The starting design is an antibody Fv set against the strands and neighbouring loops of molybdenum cofactor biosynthesis protein MoaD, from the Terrabacteria group. All structures and binding effects here are computed, not measured.

Target sequence: MSINVKLFANFREGRGKVVQMDYTPGMTAQDVIDHLGITAPEIAALIVDGVDGKVDTMLTAEVKKDGYLAIFPPVAGG

Starting design: VH: QITLKESGPTLVKPTQTLTLTCTFSGFSLSRRMMGISWIRQPPGKALEWLASILWNDEKYYNPSLKSRLTVTKDTSKNQVVLTMTNMDPVDTATYYCARSNFGHLDYWGQGTLVTVSS VL: DIQMTQSPSSLSTSVGDRVTITCRASQDIDVDLAWYQQKPGKAPKLLIYDAFILASGVASRFSGSGSGTDFTFTISSLQPEDVATYFCQQYHNGLTTFGQGTKLEIK

Predicted starting complex, target first:
């Protein structure tokens, strides 16, 4: 039982492009970034299980079993 | 439900320009890292990528075919158009459009066979 | 331009056997690799993306591994419905390339 987190740009440093972590029932995207040592202000975009919404909203989303996340930092030009 | 469908001529004469349209539904090209890719496959042969167009209007072309290819999108119609100039019998293939999600191709159209013959 | 070398080009084996197919990239592509299954007359179907992530609805006997330049696709126990051609795809940095394919048959 695991979830997969796709990381972009500077979030890859020390972590890799895709990080696999254990699934815990009820876990949220906030729990995921806490585990990774990434803070909410560092995040420009967050996709949770294919949904690309506002970061504040997406951080409260529950991650599905075998879930997939994508986390983007700010970059020039978007 | 996500669908993609290729449309255009099935028979083209040598030197003519091929125009193919990919019409899709069930998703938006506005989602970050979403795109449409064009791939062809000659009968019994390997897959060959042609071009991609992304949510932010970035375009990528197979370097060996770049001078012959143009890809555009019309977000109001949920369509992507591929144009390939100076067609030759070796270009006979099944042409696919597929949804690119971070680069991998998670949904494919059924394909359309284009025959290039006199 | 990143070239993909897929091996073997064809493979004949028995139901229940472990199947291994490899792809080698001409340069480091990290984990930007997918595996596809294609049956005759059909479009390819995505099986694995990001080298090791199983696509939704795909049977657990399929798996992928590797990073950098060397990638492996495995069927843990071959089933009759797995007869198909398998392709790898690299998608590093916007340009993409397919391997030449592996035709899998049952003895």
């Amino acid at each position: 039982m695991s979830i997969n987190v796709k990381l972009f740009a500077n979030f890859r440093e020390g972590r890799g492009k895709v990080v696999q972590m254990d699934y815990t029932p009820g876990m949220t995207a906030q729990d995921v970034i806490d585990h990774l040592g990434i803070t909410a202000p560092e995040i420009a975009a967050l996709i949770v299980d294919g949904v690309d919404g506002k970061v504040d909203t997406m951080l409260t989303a529950e991650v599905k079993k075998d879930g997939y996340l994508a986390i983007f930092p700010p970059v020039a030009g978007g | 439900q996500i669908t993609l469908k290729e449309s255009g001529p099935t028979l083209v004469k040598p030197t003519q320009t091929l125009t193919l349209t990919c019409t899709f539904s069930g998703f938006s090209l506005s989602r970050r890292m979403m795109g449409i890719s064009w791939i062809r496959q000659p009968p019994g042969k390997a897959l060959e990528w042609l071009a991609s167009i992304l949510w932010n209007d970035e375009k990528y072309y197979n370097p060996s075919l770049k001078s012959r290819l143009t890809v555009t999108k019309d977000t109001s119609k949920n369509q992507v158009v591929l144009t390939m100039t100076n067609m030759d019998p070796v270009d006979t293939a099944t042409y696919y459009c597929a949804r690119s999600n971070f680069g991998h191709l998670d949904y494919w159209g059924q394909g359309t066979l284009v025959t290039v013959s006199s | 331009d990143i070239q993909m070398t897929q091996s073997p080009s064809s493979l004949s084996t028995s139901v229940g056997d472990r199947v291994t197919i490899t792809c080698r990239a001409s340069q480091d592509i990290d984990v930007d690799l997918a595996w596809y299954q294609q049956k005759p007359g059909k479009a390819p179907k995505l099986l694995i993306y990001d080298a090791f992530i199983l696509a939704s609805g795909v049977a657990s006997r399929f798996s992928g591994s590797g990073s950098g330049t060397d990638f492996t696709f495995t069927i843990s126990s071959l089933q009759p419905e797995d007869v198909a051609t398998y392709f790898c795809q690299q998608y590093h940095n916007g340009l993409t390339t397919f391997g030449q394919g592996t035709k899998l048959e049952i003895k």

Numbering runs sequentially along each chain. Heavy-chain R31 rests on target I47 and D52, while heavy-chain R32 lies against A45 and F72 and makes a backbone hydrogen bond with D52. Heavy-chain M33 also meets target F72, and heavy-chain F102 covers target K6, F8, A70 and F72.

Light-chain D30 touches target K17, and light-chain D32 and D50 form salt bridges with K17 and K6, respectively. Light-chain D50 and F52 meet target V18, and light-chain I53 meets target N4. Each trial edits the parent, the best design so far.

## Trial 1

Q: What does heavy-chain L105->F do in CDR-H3?

A: It scores above the parent and is carried forward. Neither leucine nor the larger aromatic ring keeps a steady contact with the target, so the contacts do not explain the gain.

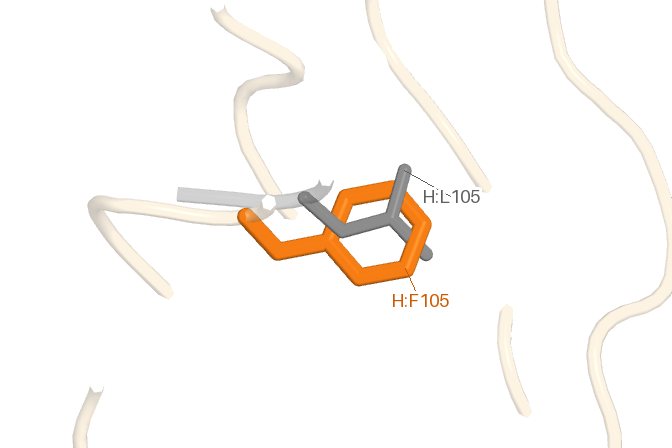
Heavy-chain L105->F, old side chain gray and new orange, with no target residue (blue in other close-ups) near enough to draw. Here and below, any dashes link polar atoms that lie close in one sampled model; some don't hold up in repeat predictions, and the text doesn't count them.

## Trial 2

Q: How does heavy-chain R31->T / light-chain L54->R fare?

A: The pair scores below the parent and is dropped. Threonine keeps arginine's contact with target D52 and adds a hydrogen bond to the backbone of target G50. Light-chain position 54 stays off the target. Losing a positive charge near acidic D52 may outweigh the new bond, but neither edit is isolated.

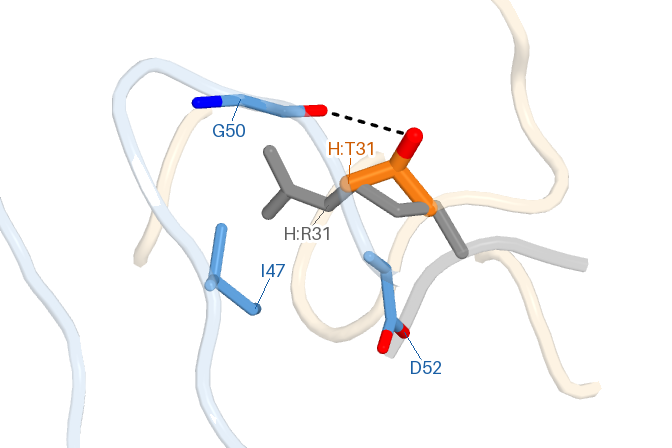
Heavy-chain R31->T beside target I47, G50 and D52.

## Trial 3

Q: What follows from heavy-chain E58->K / F102->Y with light-chain V31->I / H92->E?

A: The set is computed to be favorable and becomes the parent. Heavy-chain Y102 keeps an aromatic ring on target K6, F8, Y68 and A70, though it gives up F72. Light-chain I31 settles against target K17 and V18, where the smaller valine only grazes V18. Heavy-chain position 58 stays off the target, and light-chain position 92 skims target K17 before and after. Fuller hydrophobic packing may help, but the credit belongs to the whole set.

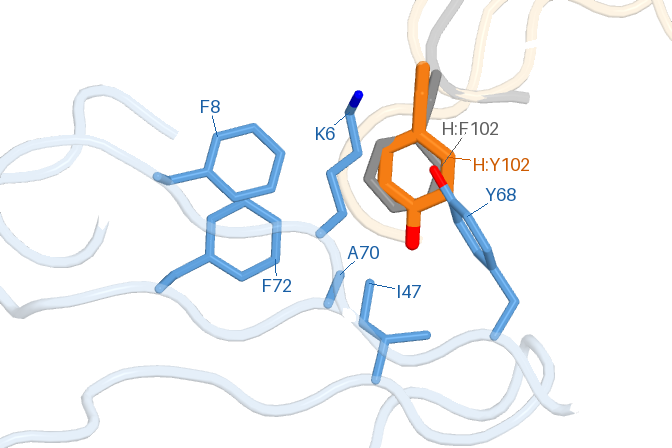
Heavy-chain F102->Y among target K6, F8, Y68, A70 and F72.

## Trial 4

Q: What is the effect of light-chain D30->A in CDR-L1?

A: It scores far below the parent, which stays. Aspartate lies against target K17, whereas alanine hardly reaches it, and the pose shifts. Heavy-chain R32 leaves target F72, heavy-chain Y102 trades target Y68 and A70 for F72, and light-chain D32 gains a salt bridge with target K6. An acid beside K17 probably helps orient the binder.

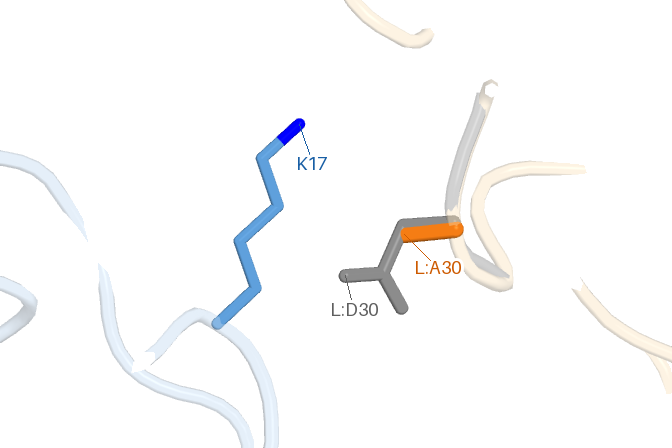
Light-chain D30->A near target K17, with the old binder laid onto the new pose.

## Trial 5

Q: How does heavy-chain R32->H / light-chain D32->Q compare with the parent?

A: It is computed to be strongly unfavorable and is discarded. In the parent, heavy-chain R32 rests on target A45 and F72 and forms a salt bridge with D52, while light-chain D32 pairs with target K17. The variant cannot be placed reliably, so its contacts are unknown. Replacing both charged partners with largely neutral ones is a plausible cause.

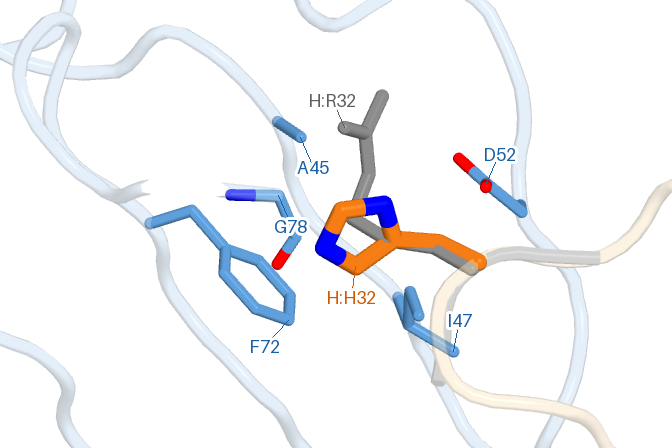
Heavy-chain R32->H laid onto the parent's pose, near target A45, D52 and F72.

## Trial 6

Q: What happens with heavy-chain M33->N and light-chain I31->R / F52->L / I53->N?

A: The variant scores far below the parent and is not kept. In the parent, heavy-chain M33 meets target F72. Light-chain I31 contacts target K17 and V18, light-chain F52 contacts V18, and light-chain I53 contacts N4 and Y68. No dependable pose emerges, perhaps because mostly polar replacements spoil this packing and bring an arginine near positive K17.

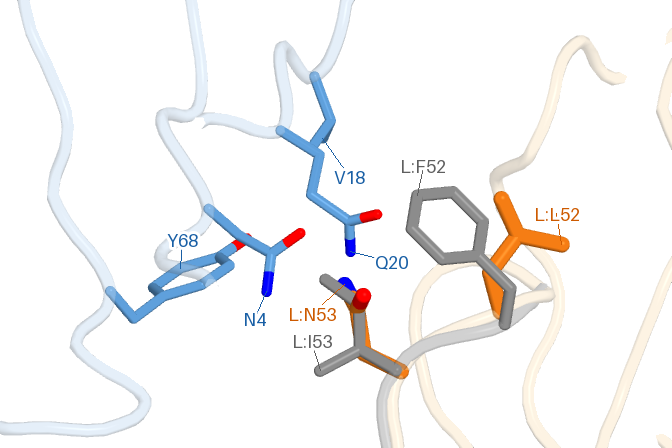
Light-chain I53->N / F52->L laid onto the parent's pose, near target N4, V18, Q20 and Y68.

## Trial 7

Q: Where does heavy-chain R31->Q / W55->S with light-chain D30->K / Y49->V land?

A: It scores far below the parent, which is retained. Beforehand, heavy-chain R31 brushes target I47, G50 and D52, and heavy-chain W55 has no lasting contact. Light-chain D30 meets target K17, and light-chain Y49, a framework residue, leans on target Y68. The new pose is uncertain, but lysine may repel K17 and valine may be too short to reach Y68.

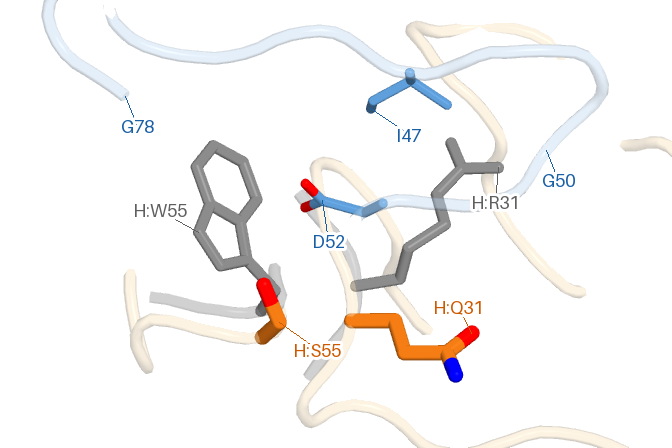
Heavy-chain R31->Q / W55->S laid onto the parent's pose, near target I47, G50 and D52.

## Trial 8

Q: What comes of heavy-chain S100->D / Y102->L / H104->R with light-chain T96->S?

A: The set is computed to be strongly unfavorable and is dropped. Of these residues, only heavy-chain Y102 steadily touches the target in the parent, at K6, F8, Y68 and A70. Leucine may cover that patch less well than a flat ring, although the variant has no trustworthy pose and the other edits could alter loop shape.

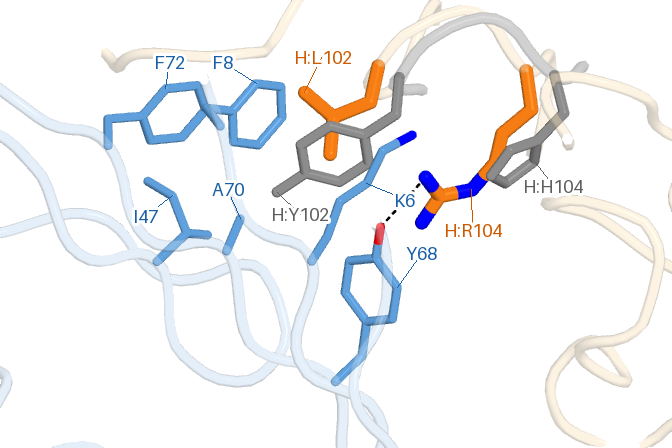
Heavy-chain Y102->L / H104->R with target K6, F8, Y68 and A70.

## Trial 9

Q: How does light-chain I31->Q / D32->Y turn out?

A: It scores far below the parent and is set aside. The edits replace the isoleucine resting on target K17 and V18 and the aspartate that forms a salt bridge with K17. The new contacts cannot be assigned, but tyrosine lacks the charge for that bridge, and polar glutamine probably suits V18 less well.

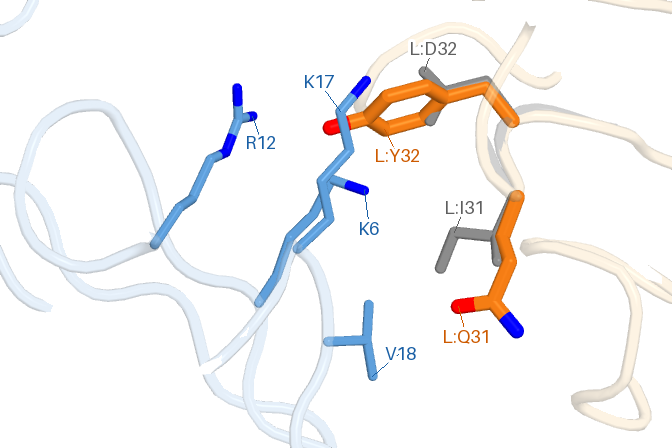
Light-chain I31->Q / D32->Y laid onto the parent's pose, near target K6, R12, K17 and V18.

## Trial 10

Q: What does light-chain D30->S do?

A: This edit is computed to be strongly unfavorable, so aspartate stays. Serine only grazes target K17, and the binder shifts. Heavy-chain R32 moves from target A45 and F72 to A44, heavy-chain Y102 exchanges target Y68 for F72, and light-chain D32 gains a salt bridge with target K6. Since alanine fares similarly, the position seems to need aspartate's charge or reach, which a small hydroxyl cannot supply.

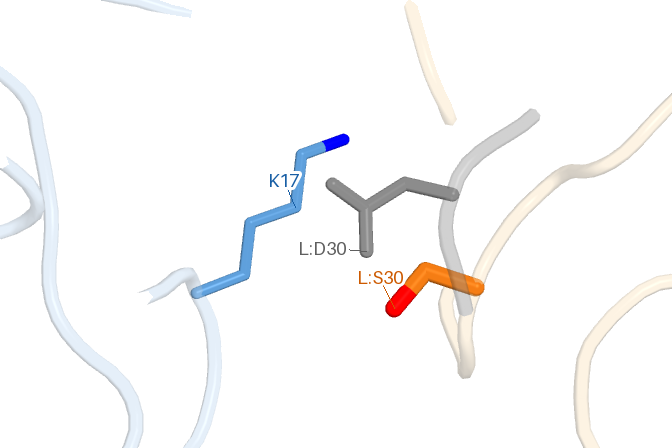
Light-chain D30->S beside target K17.

## Trial 11

Q: What is the result of heavy-chain R31->Y / R32->E in CDR-H1?

A: The pair scores far below the parent and is discarded. Heavy-chain R31 only skims the target in the parent, but its neighbour R32 lies on target A45 and F72 and pairs with D52. Glutamate could turn that attraction into repulsion, though there is no reliable pose to confirm it.

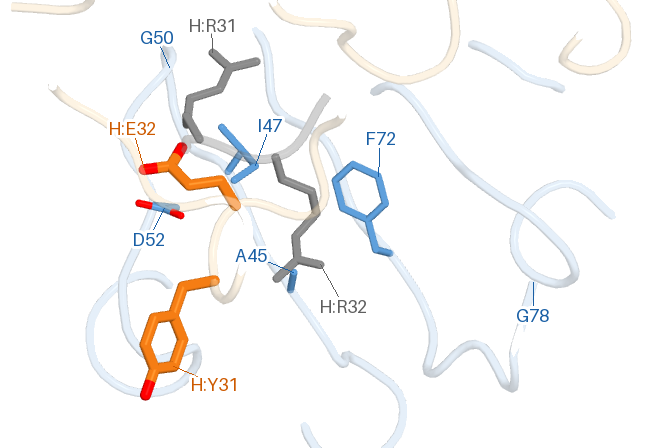
Heavy-chain R31->Y / R32->E with target A45, I47, G50, D52 and F72.

## Trial 12

Q: How does heavy-chain R31->M / R32->H with light-chain Y49->F / E92->Y fare?

A: It scores far below the parent and is not kept. Heavy-chain M31 sits more firmly on target G50 and D52 than arginine does. Heavy-chain H32 keeps target A45 and F72, with hydrogen bonds replacing the salt bridge to D52. Light-chain F49 still meets target Y68, and light-chain position 92 still skims target K17.

Contacts even appear elsewhere, including a salt bridge from light-chain D30 to target K17, so lost packing does not explain the result. Removing positive charge near target D52 may be the cost.

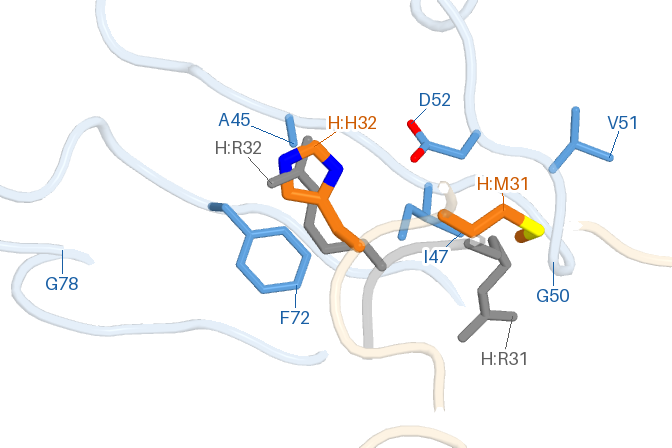
Heavy-chain R31->M / R32->H with target A45, G50, D52 and F72.

## Trial 13

Q: What follows from heavy-chain R32->N with light-chain D30->N / D32->W / I53->V?

A: The combination is computed to be strongly unfavorable, and the parent stands. It neutralizes the binder's partners for target D52 and K17 and shortens the side chain on target N4 and Y68. The variant has no dependable placement. Lost charge pairing is a likely reason, but the effects cannot be separated.

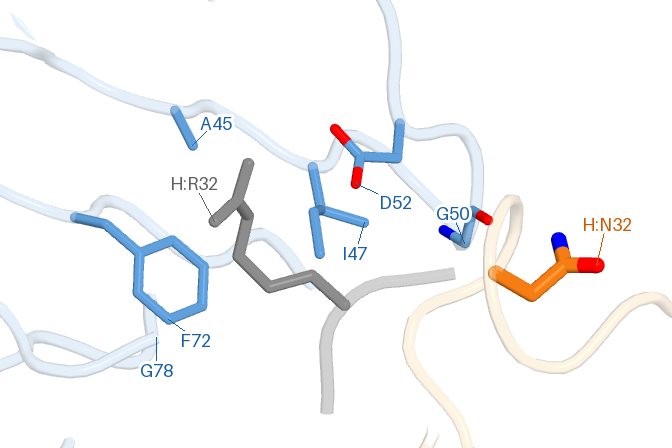
Heavy-chain R32->N laid onto the parent's pose, near target A45, D52 and F72.

## Trial 14

Q: What happens with heavy-chain Y102->L / light-chain D32->E?

A: The pair scores far below the parent and is dropped. Leucine removes the ring lying over target K6, F8, Y68 and A70. Glutamate keeps the charge that pairs with target K17 but carries it on a longer side chain. Either could disturb the fit, and the pose is too uncertain to tell which.

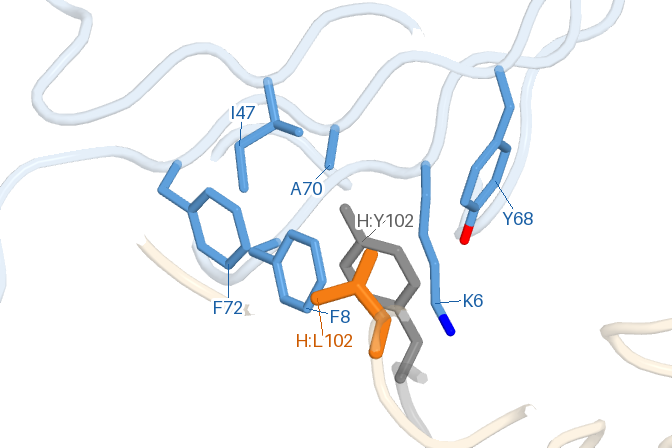
Heavy-chain Y102->L among target K6, F8, Y68 and A70.

## Trial 15

Q: How does heavy-chain R31->T / L54->Y compare with the parent?

A: It is computed to be strongly unfavorable and is set aside. Threonine rests on target D52, where arginine brushes I47, G50 and D52. Heavy-chain position 54 stays off the target, and light-chain D30 gains a salt bridge with target K17. These contacts do not explain the drop, although every variant lacking heavy-chain R31 scores below its parent, which hints that its charge matters.

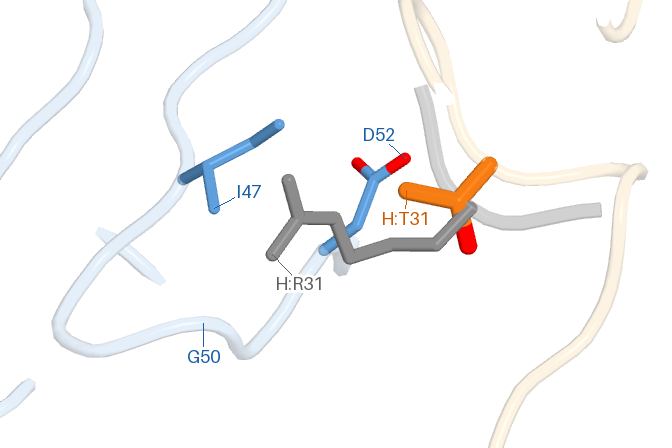
Heavy-chain R31->T beside target I47, G50 and D52.

## Trial 16

Q: What comes of heavy-chain M33->E / K59->E?

A: The pair scores above the parent and is carried forward. Heavy-chain E33 keeps methionine's contact with target F72 and also reaches F8, while heavy-chain position 59 has no steady contact either way. Glutamate's methylene groups can lie against aromatic rings, so broader packing may contribute, as may the more negative overall charge. Neither edit is tested alone.

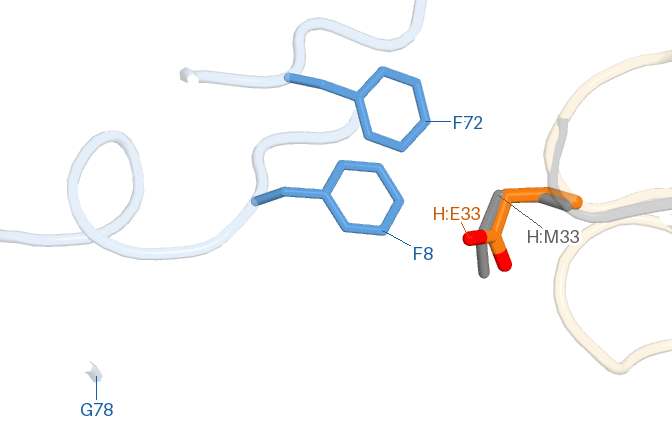
Heavy-chain M33->E with target F8, F72 and G78.

## Trial 17

Q: What is the effect of heavy-chain Y102->R / light-chain Y49->F?

A: It scores far below the parent and is discarded. In the parent, heavy-chain Y102 covers target K6, F8, Y68 and A70, and light-chain Y49 meets target Y68. The variant cannot be placed with confidence. Arginine probably suits a largely hydrophobic patch beside a lysine poorly, though the lost light-chain hydroxyl may also matter.

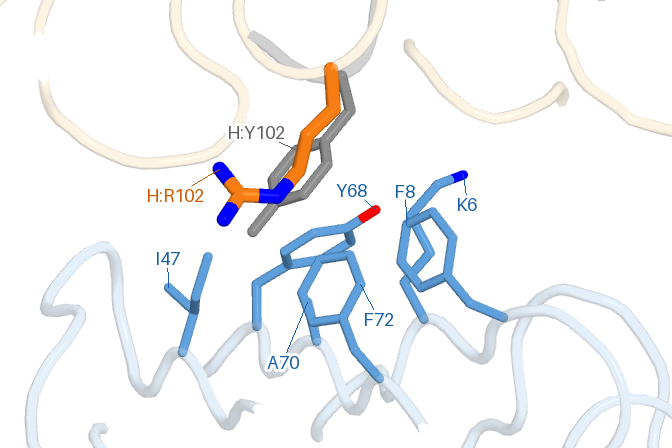
Heavy-chain Y102->R laid onto the parent's pose, near target K6, F8, Y68 and A70.

## The resulting design

The best design comes from trial 16 and scores far above the start, with a moderately confident predicted interface. It carries heavy-chain M33->E / E58->K / K59->E / F102->Y / L105->F and light-chain V31->I / H92->E.

Final design: VH: QITLKESGPTLVKPTQTLTLTCTFSGFSLSRREMGISWIRQPPGKALEWLASILWNDKEYYNPSLKSRLTVTKDTSKNQVVLTMTNMDPVDTATYYCARSNYGHFDYWGQGTLVTVSS VL: DIQMTQSPSSLSTSVGDRVTITCRASQDIDIDLAWYQQKPGKAPKLLIYDAFILASGVASRFSGSGSGTDFTFTISSLQPEDVATYFCQQYENGLTTFGQGTKLEIK

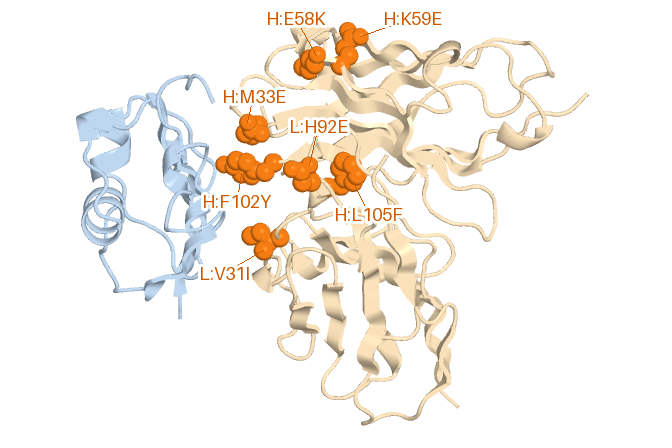
The whole final complex, target pale blue and binder pale orange, with side chains that differ from the start as orange spheres.

## What this target wants

The predictions favor an aromatic ring at heavy-chain 102, over target K6, F8, Y68 and A70, with complementary charges around it. They favor aspartates at light-chain 30 and 32 beside target K17, and arginines at heavy-chain 31 and 32 near target D52, although the final model shows R32 on target A45 and F72 without its salt bridge. Light-chain D50, never edited, pairs with target K6 and hydrogen-bonds to target Y68.

For packing, the favored design sets light-chain I31 and F52 on target V18, light-chain Y49 and I53 on target Y68, and the long side chain of heavy-chain E33 on target F8 and F72. Away from the interface, phenylalanine is favored over leucine at heavy-chain 105.

The predictions argue most directly against a small neutral residue at light-chain 30. From combined edits, and so less certainly, they also disfavor neutralizing or reversing the charges facing target K17 and D52, putting leucine or arginine at heavy-chain 102, and making the light-chain packing residues polar. Extra contacts alone do not ensure better predicted binding.